A tryptophan on a helix is the landmark of this site on the NADAR domain-containing protein from Actinomycetes. A second target helix adds a nonpolar patch of methionine and alanines, flanked by a glutamate and a histidine.

Target sequence: MTQHDSTPMFSGPLGFLSNFDETPFFVPQLGGEAASGEHAFNALKTLDPAEQRDVLAAPTPSLAKRQGRRVALRPGWDTGVRVWAMQRVLTAKYALPGLAQRLVDTGDLELVETNHWHDQFWGSCFCPRHEPVPGANMLGELTMAVRAHLSTVEGVSRD

Starting minibinder, 84 residues: MALELLRSIVEWAIRKVKKKRRAGELDILANFLARLVGLKSPANVRVSGNRAEIEYTDPDSGRRYRLRLSQRGDELEAEVELVR

Co-folded model of the target and the binder:
Amino acid sequence: MTQHDSTPMFSGPLGFLSNFDETPFFVPQLGGEAASGEHAFNALKTLDPAEQRDVLAAPTPSLAKRQGRRVALRPGWDTGVRVWAMQRVLTAKYALPGLAQRLVDTGDLELVETNHWHDQFWGSCFCPRHEPVPGANMLGELTMAVRAHLSTVEGVSRD
Amino acid sequence: MALELLRSIVEWAIRKVKKKRRAGELDILANFLARLVGLKSPANVRVSGNRAEIEYTDPDSGRRYRLRLSQRGDELEAEVELVR
């Protein structure tokens, strides 16, 4: 009997695709630097600058996520603004030339945020219950859209 | 969201829909694209015959964009316009 001990796709060589990757980048909508995509995403949950600063100041992506559960959600967060926020995070992250090149280098690979924590919106969970029911993979879909943009606008080549 | 990036998202969405199906499906494309920009479907998608229209308002800037989609036979086409 094989337990599904799969490592999430966004790990090792593809770990840079994870929101938990700790490469800092500037986020125009926040007027400041985020230590990771998780910091940026959670800070965008709120319009309150003090709450944004608290999230951005978190020592780790896990703590930024925890702090993000405590903020006052901006209007429309659950009905669609969270997708806008993730799109803005990814645009800012992949403005870094090194990350942009690494993303383009994935070519046509289907990028799926596989996970074991039951996230069927941003990714696709591989636990036995969810494995036969693919998640929406919105993080993967938005990331592939950014990859396509970079491939057409900046002329970044894959080798 | 810059206009060029939104156009790139639209072009990628077209490729994704075509890759899954031989003929482009206008309704499928419109709903998928609405999801990619964070809109609830079908309330934000207007489909009439071989045309669809999505209006998107950037939550931060307030800029309005109009996404016009059309299907001619097996071809899916799109136009993205900054309205305001």

All structures here are predicted, and effects on binding are computed from them rather than measured. Each variant is built on the current lead, initially the starting design, and compared with it.

## Variant 1: L5→A

L5, on the binder's first helix, rests against target T91 and H149. With alanine, the design ranks about the same. A5 only grazes target Q87, so the leucine's contacts seem dispensable, but the lead is unchanged.

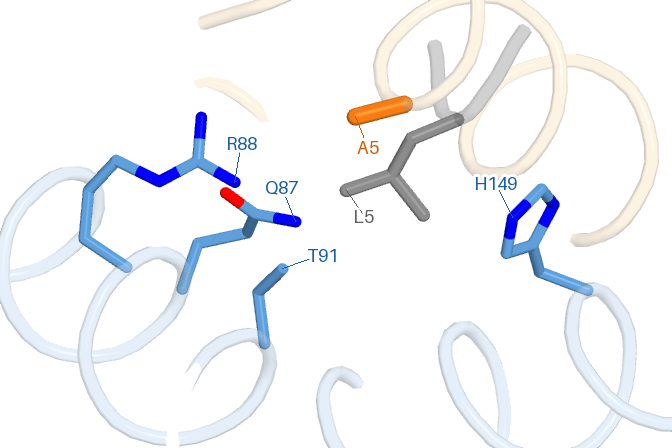
L5→A near target Q87, R88, T91 and H149, with the old side chain gray, the new one orange and target residues blue. Here and below, any dashes link polar atoms that lie close in one sampled model; only those that persist from model to model count as bonds in the text.

## Variant 2: G38→L

Binder loop residue G38 brushes target T79, G80 and V83. The replacement comes out far behind in the prediction, and no reliable binding arrangement emerges. Leucine may fit this loop poorly, though the contacts do not show why.

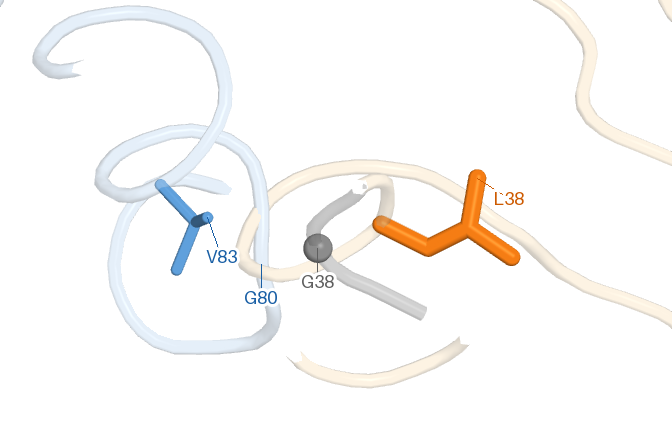
G38→L laid onto the earlier design's pose, beside target G80 and V83.

## Variant 3: W12→F

W12, in the binder's first helix, covers target E141, M144, A145 and A148. Phenylalanine outperforms it in silico, and this variant becomes the current lead. F12 sits against M144 and A145, a nonpolar surface that plausibly suits a smaller, purely hydrocarbon ring.

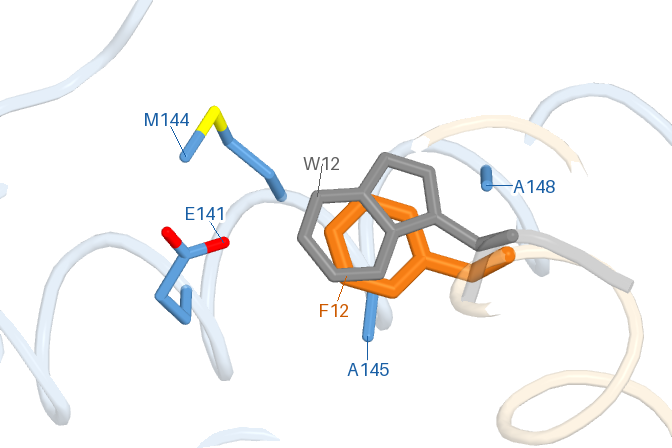
W12→F beside target E141, M144, A145 and A148.

## Variant 4: F12→V

Valine now replaces the binder ring lying on target M144 and A145. The predicted loss is large, leaving no dependable model of the complex. Valine is probably too short to cover the patch, and its β-branching is unfavorable in helices.

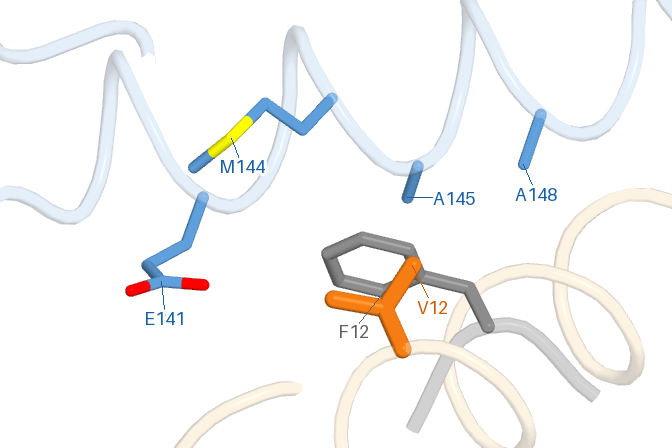
F12→V with target E141, M144, A145 and A148.

## Variant 5: I14→K

I14, on the binder's first helix, has no consistent target contact. The ranking hardly moves, and isoleucine stays. K14 also finds no partner, which may explain the tie. Elsewhere, binder M1 meets target Q87 and binder D60 hydrogen-bonds to target Q29, while binder P59 leaves target V81.

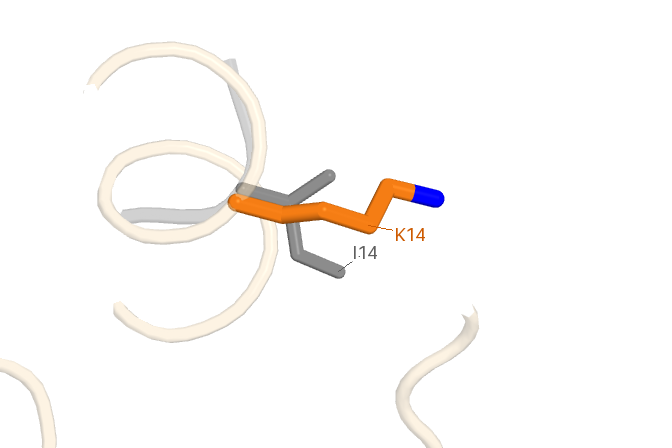
I14→K, with no target residue near enough to draw.

## Variant 6: I9→T + F12→Y + G38→Y

Binder I9 contacts target Q87, F12 covers target M144 and A145, and G38 skims the target around G80. The combination comes out roughly level and is not kept.

Y12 hydrogen-bonds to target E141 while covering M144, A145 and A148. Y38 lies against target G80 and V81, and T9 only grazes A145. Binder L36 gains contact with E141, while binder K40 loses target T79. Gains and losses may cancel. Notice that position 38 can hold a large residue in this setting.

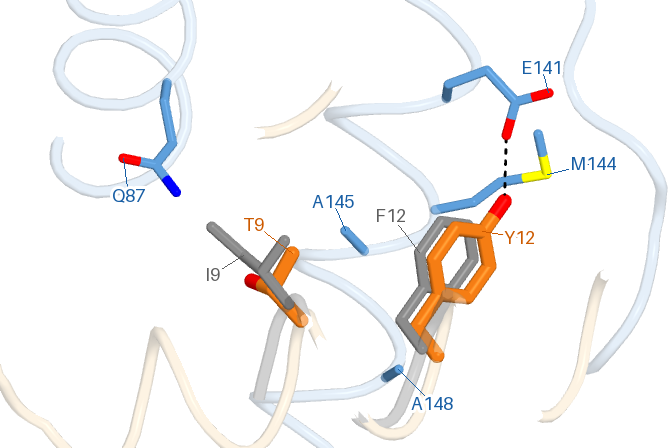
F12→Y and I9→T with target Q87, E141, M144, A145 and A148.

## Variant 7: K16→N + F32→Y + G38→T

Binder K16 forms salt bridges with target E110 and E141. F32, on the binder's second helix, also meets E141, and G38 lies near target G80. The modelled interface deteriorates sharply, and the binder's placement becomes uncertain. Losing the positive charge between two glutamates is a plausible cause, but its effect is not isolated.

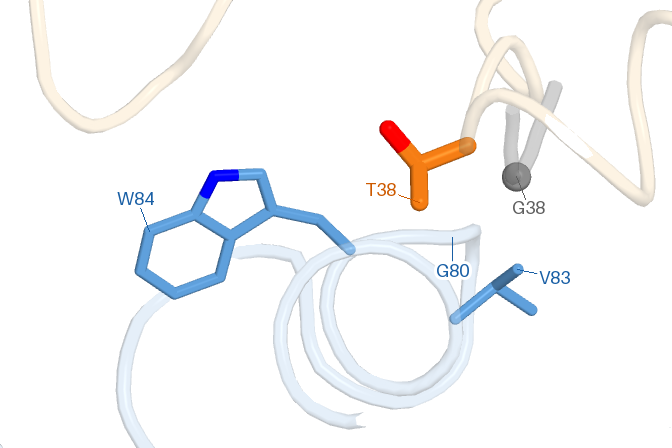
G38→T near target G80, V83 and W84.

## Variant 8: D60→G

Binder loop residue D60 leans on target W84. Glycine brings a predicted gain and enters the current lead. G60 has only faint contact with W84, so contacts do not explain the gain; glycine may relax the loop.

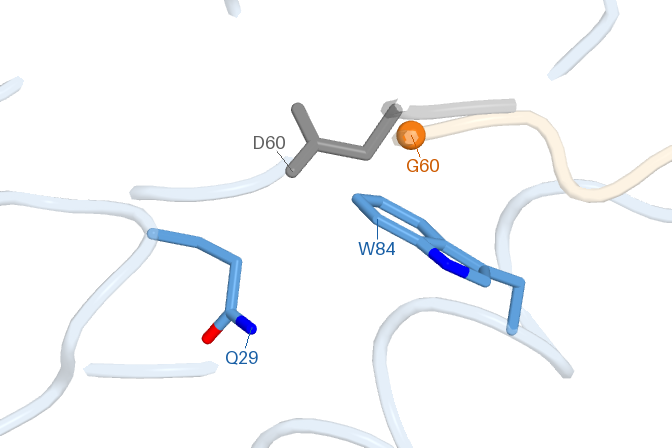
D60→G beside target Q29 and W84.

## Variant 9: L36→G

L36, on the binder's second helix, lightly touches target V83, M138, E141 and L142. This variant ranks far worse, with no trustworthy docking. Leucine may fill nonpolar space between the proteins, and glycine may also destabilize the helix.

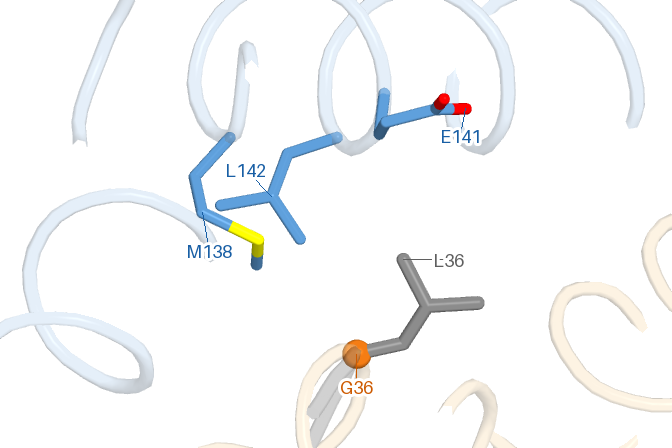
L36→G laid onto the earlier design's pose, near target M138, E141 and L142.

## Variant 10: I9→V

Binder I9, which rests against target Q87, is shortened by one carbon. The design underperforms badly in silico and cannot be placed with confidence. Isoleucine may support local packing, but threonine is tolerated within variant 6, so size alone is no full explanation.

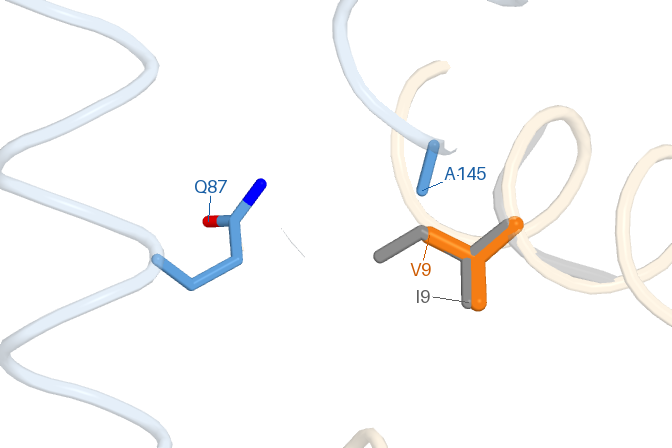
I9→V laid onto the earlier design's pose, with target Q87 and A145.

## Variant 11: S8→N + G38→L + K40→T

Binder S8 hydrogen-bonds to target H149, while G38 and K40 border target T79. A large predicted loss follows, without a credible bound structure. G38→L does similar damage alone, so we learn little about the other replacements.

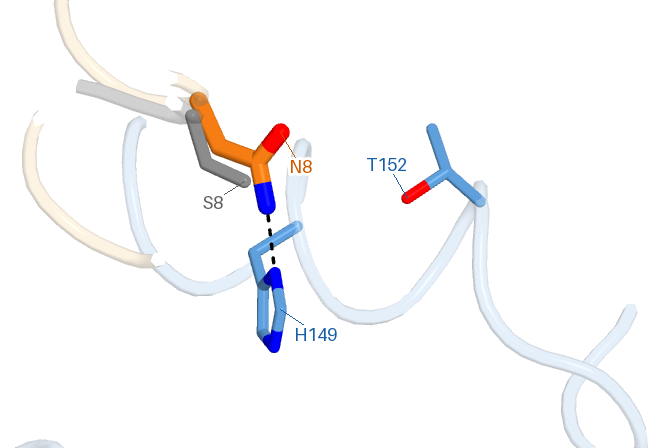
S8→N beside target H149 and T152.

## Variant 12: V37→L + V47→R + G60→D

In the binder, V37 on the second helix grazes target V83, V47 on the first strand has no steady target contact, and G60 skims target W84. The variant comes out ahead in the prediction, and all three replacements join the current lead.

The restored D60 lies against W84 and hydrogen-bonds to target Q29, while binder P59 loses target V81. Neither L37 nor R47 steadily touches the target, so they may act through the fold. No single replacement earns the credit, especially as glycine beats aspartate in variant 8.

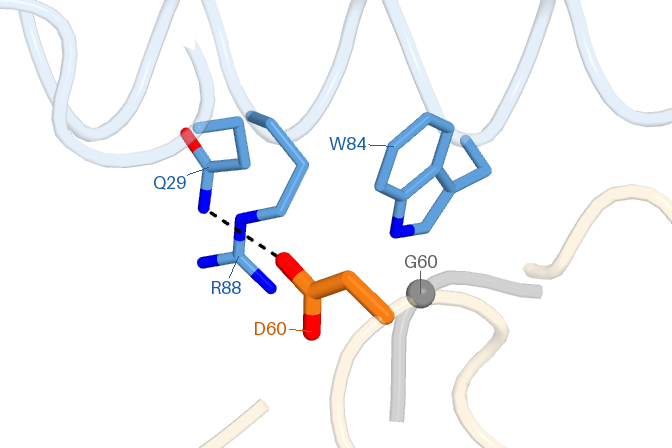
G60→D with target Q29, W84 and R88.

## Variant 13: R35→L + G38→V + Y56→F

These binder residues make only glancing contacts: helical R35 with target V83, A136 and M138, G38 around target G80, and strand residue Y56 with target W84. The design ranks far worse and has no convincing placement. Valine might strain the loop, or the lost polar groups might matter; the causes cannot be separated.

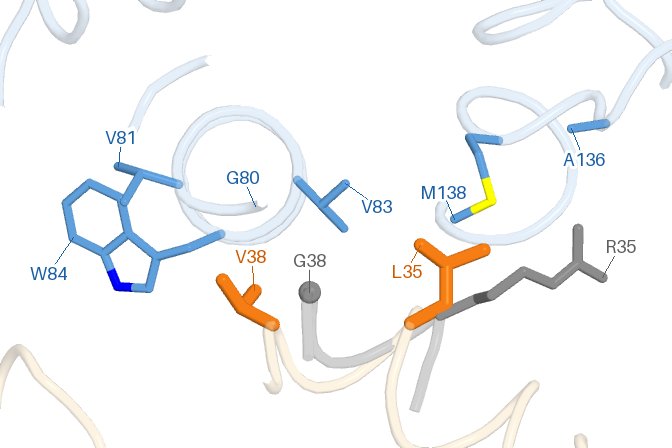
G38→V and R35→L with target G80, V81, V83, W84, A136 and M138.

## Variant 14: F12→W

In the current lead, F12 covers target M144, A145 and A148. With tryptophan back, the modelled interface deteriorates, so F12 stays. W12 keeps those contacts and adds target E141. As in variant 3, fit seems to matter more than reach.

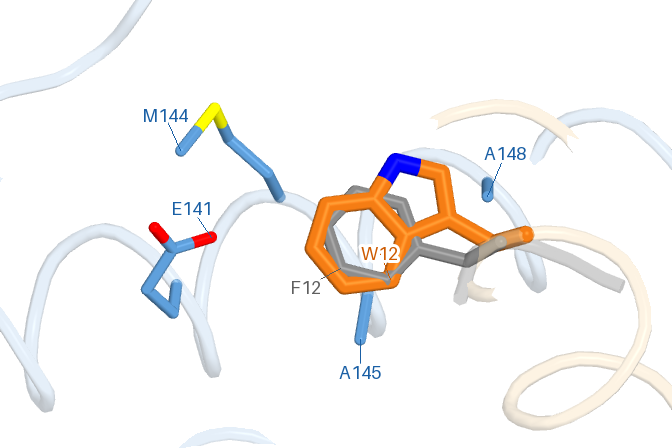
F12→W against target E141, M144, A145 and A148.

## Variant 15: A2→E

A2, in the binder's N-terminal loop, has no regular partner on the target. The variant ranks better and takes over as the current lead. E2 forms a salt bridge with target R88, which probably outweighs the lost hydrogen bond between binder D60 and target Q29.

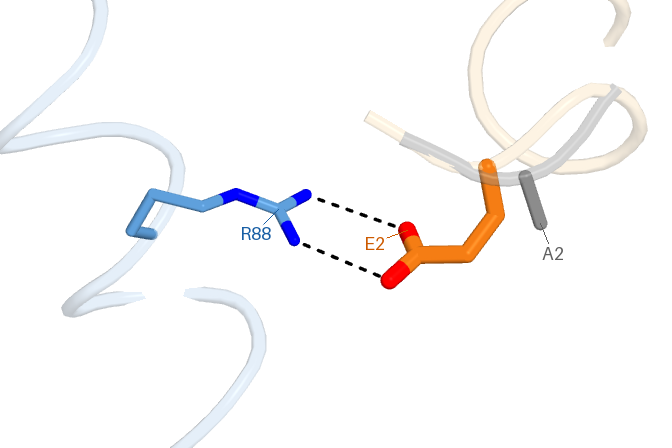
A2→E beside target R88.

## Variant 16: P59→M

Binder loop residue P59 nestles against target V81 and W84. The prediction is essentially a tie, and proline remains. M59 covers the same residues, suggesting that either nonpolar side chain serves. Binder D60 bonds to target Q29 and takes the R88 salt bridge from E2, while binder D58 loses its hydrogen bond to W84.

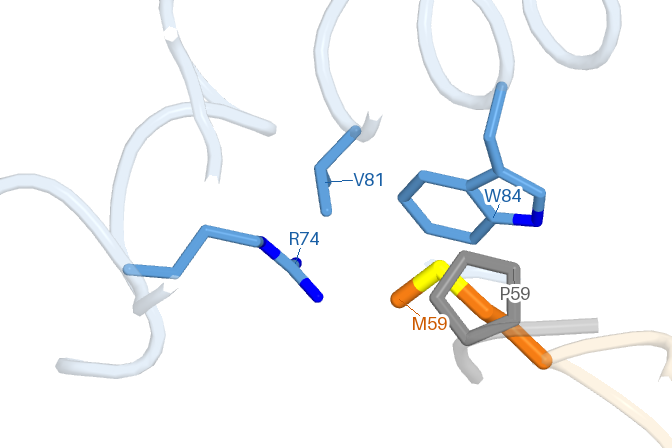
P59→M with target R74, V81 and W84.

## Variant 17: S8→R + R35→L + D60→G

Binder S8 hydrogen-bonds to target H149, R35 skims the target around M138, and D60 leans on target W84. The combination falls far behind in the prediction, with no reliable complex. Arginine may crowd H149, but R35→L also appears in variant 13, and neither is tested alone.

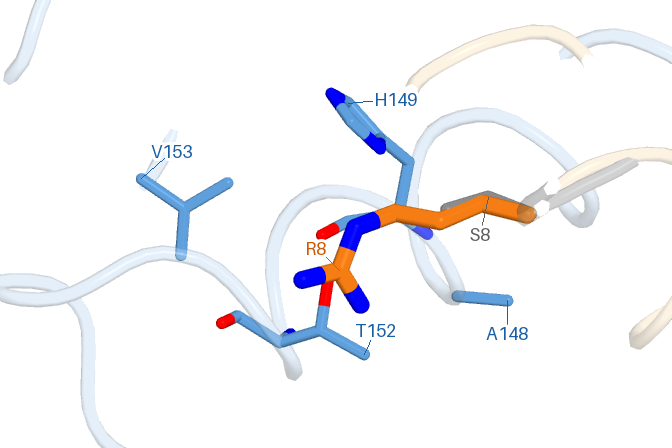
S8→R laid onto the earlier design's pose, near target A148, H149, T152 and V153.

## What the target wants

The best design is variant 15, which differs from the start by A2→E + W12→F + V37→L + V47→R. It ranks far better than the start, and its interface is predicted with confidence.

Final sequence: MELELLRSIVEFAIRKVKKKRRAGELDILANFLARLLGLKSPANVRRSGNRAEIEYTDPDSGRRYRLRLSQRGDELEAEVELVR

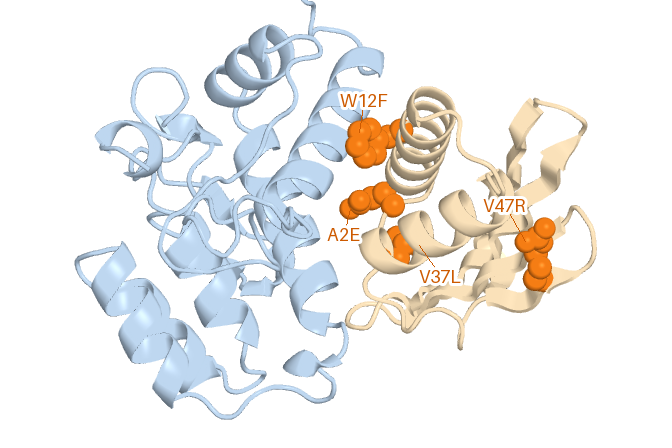
The final complex, with the target pale blue, the binder pale orange and side chains that differ from the start as orange spheres.

The predictions favor an aromatic ring at binder position 12 over target M144, A145 and A148, with phenylalanine ahead of tryptophan. They also favor complementary charges: binder E2 by target R88, and binder K16 between target E110 and E141. Around target W84, the best model uses binder D58 for a hydrogen bond and a nonpolar residue at 59, while the choice at 60 is less settled. It also keeps the small, polar S8 at target H149, and hydrophobic F32 and L36 against E141.

The predictions argue against valine at binder positions 9 or 12, glycine at 36 and leucine at 38, each very costly alone. Positions 5, 14 and 59 tolerate the replacements tried. As L36 and G38 show, a residue with only light target contact is not necessarily free to change.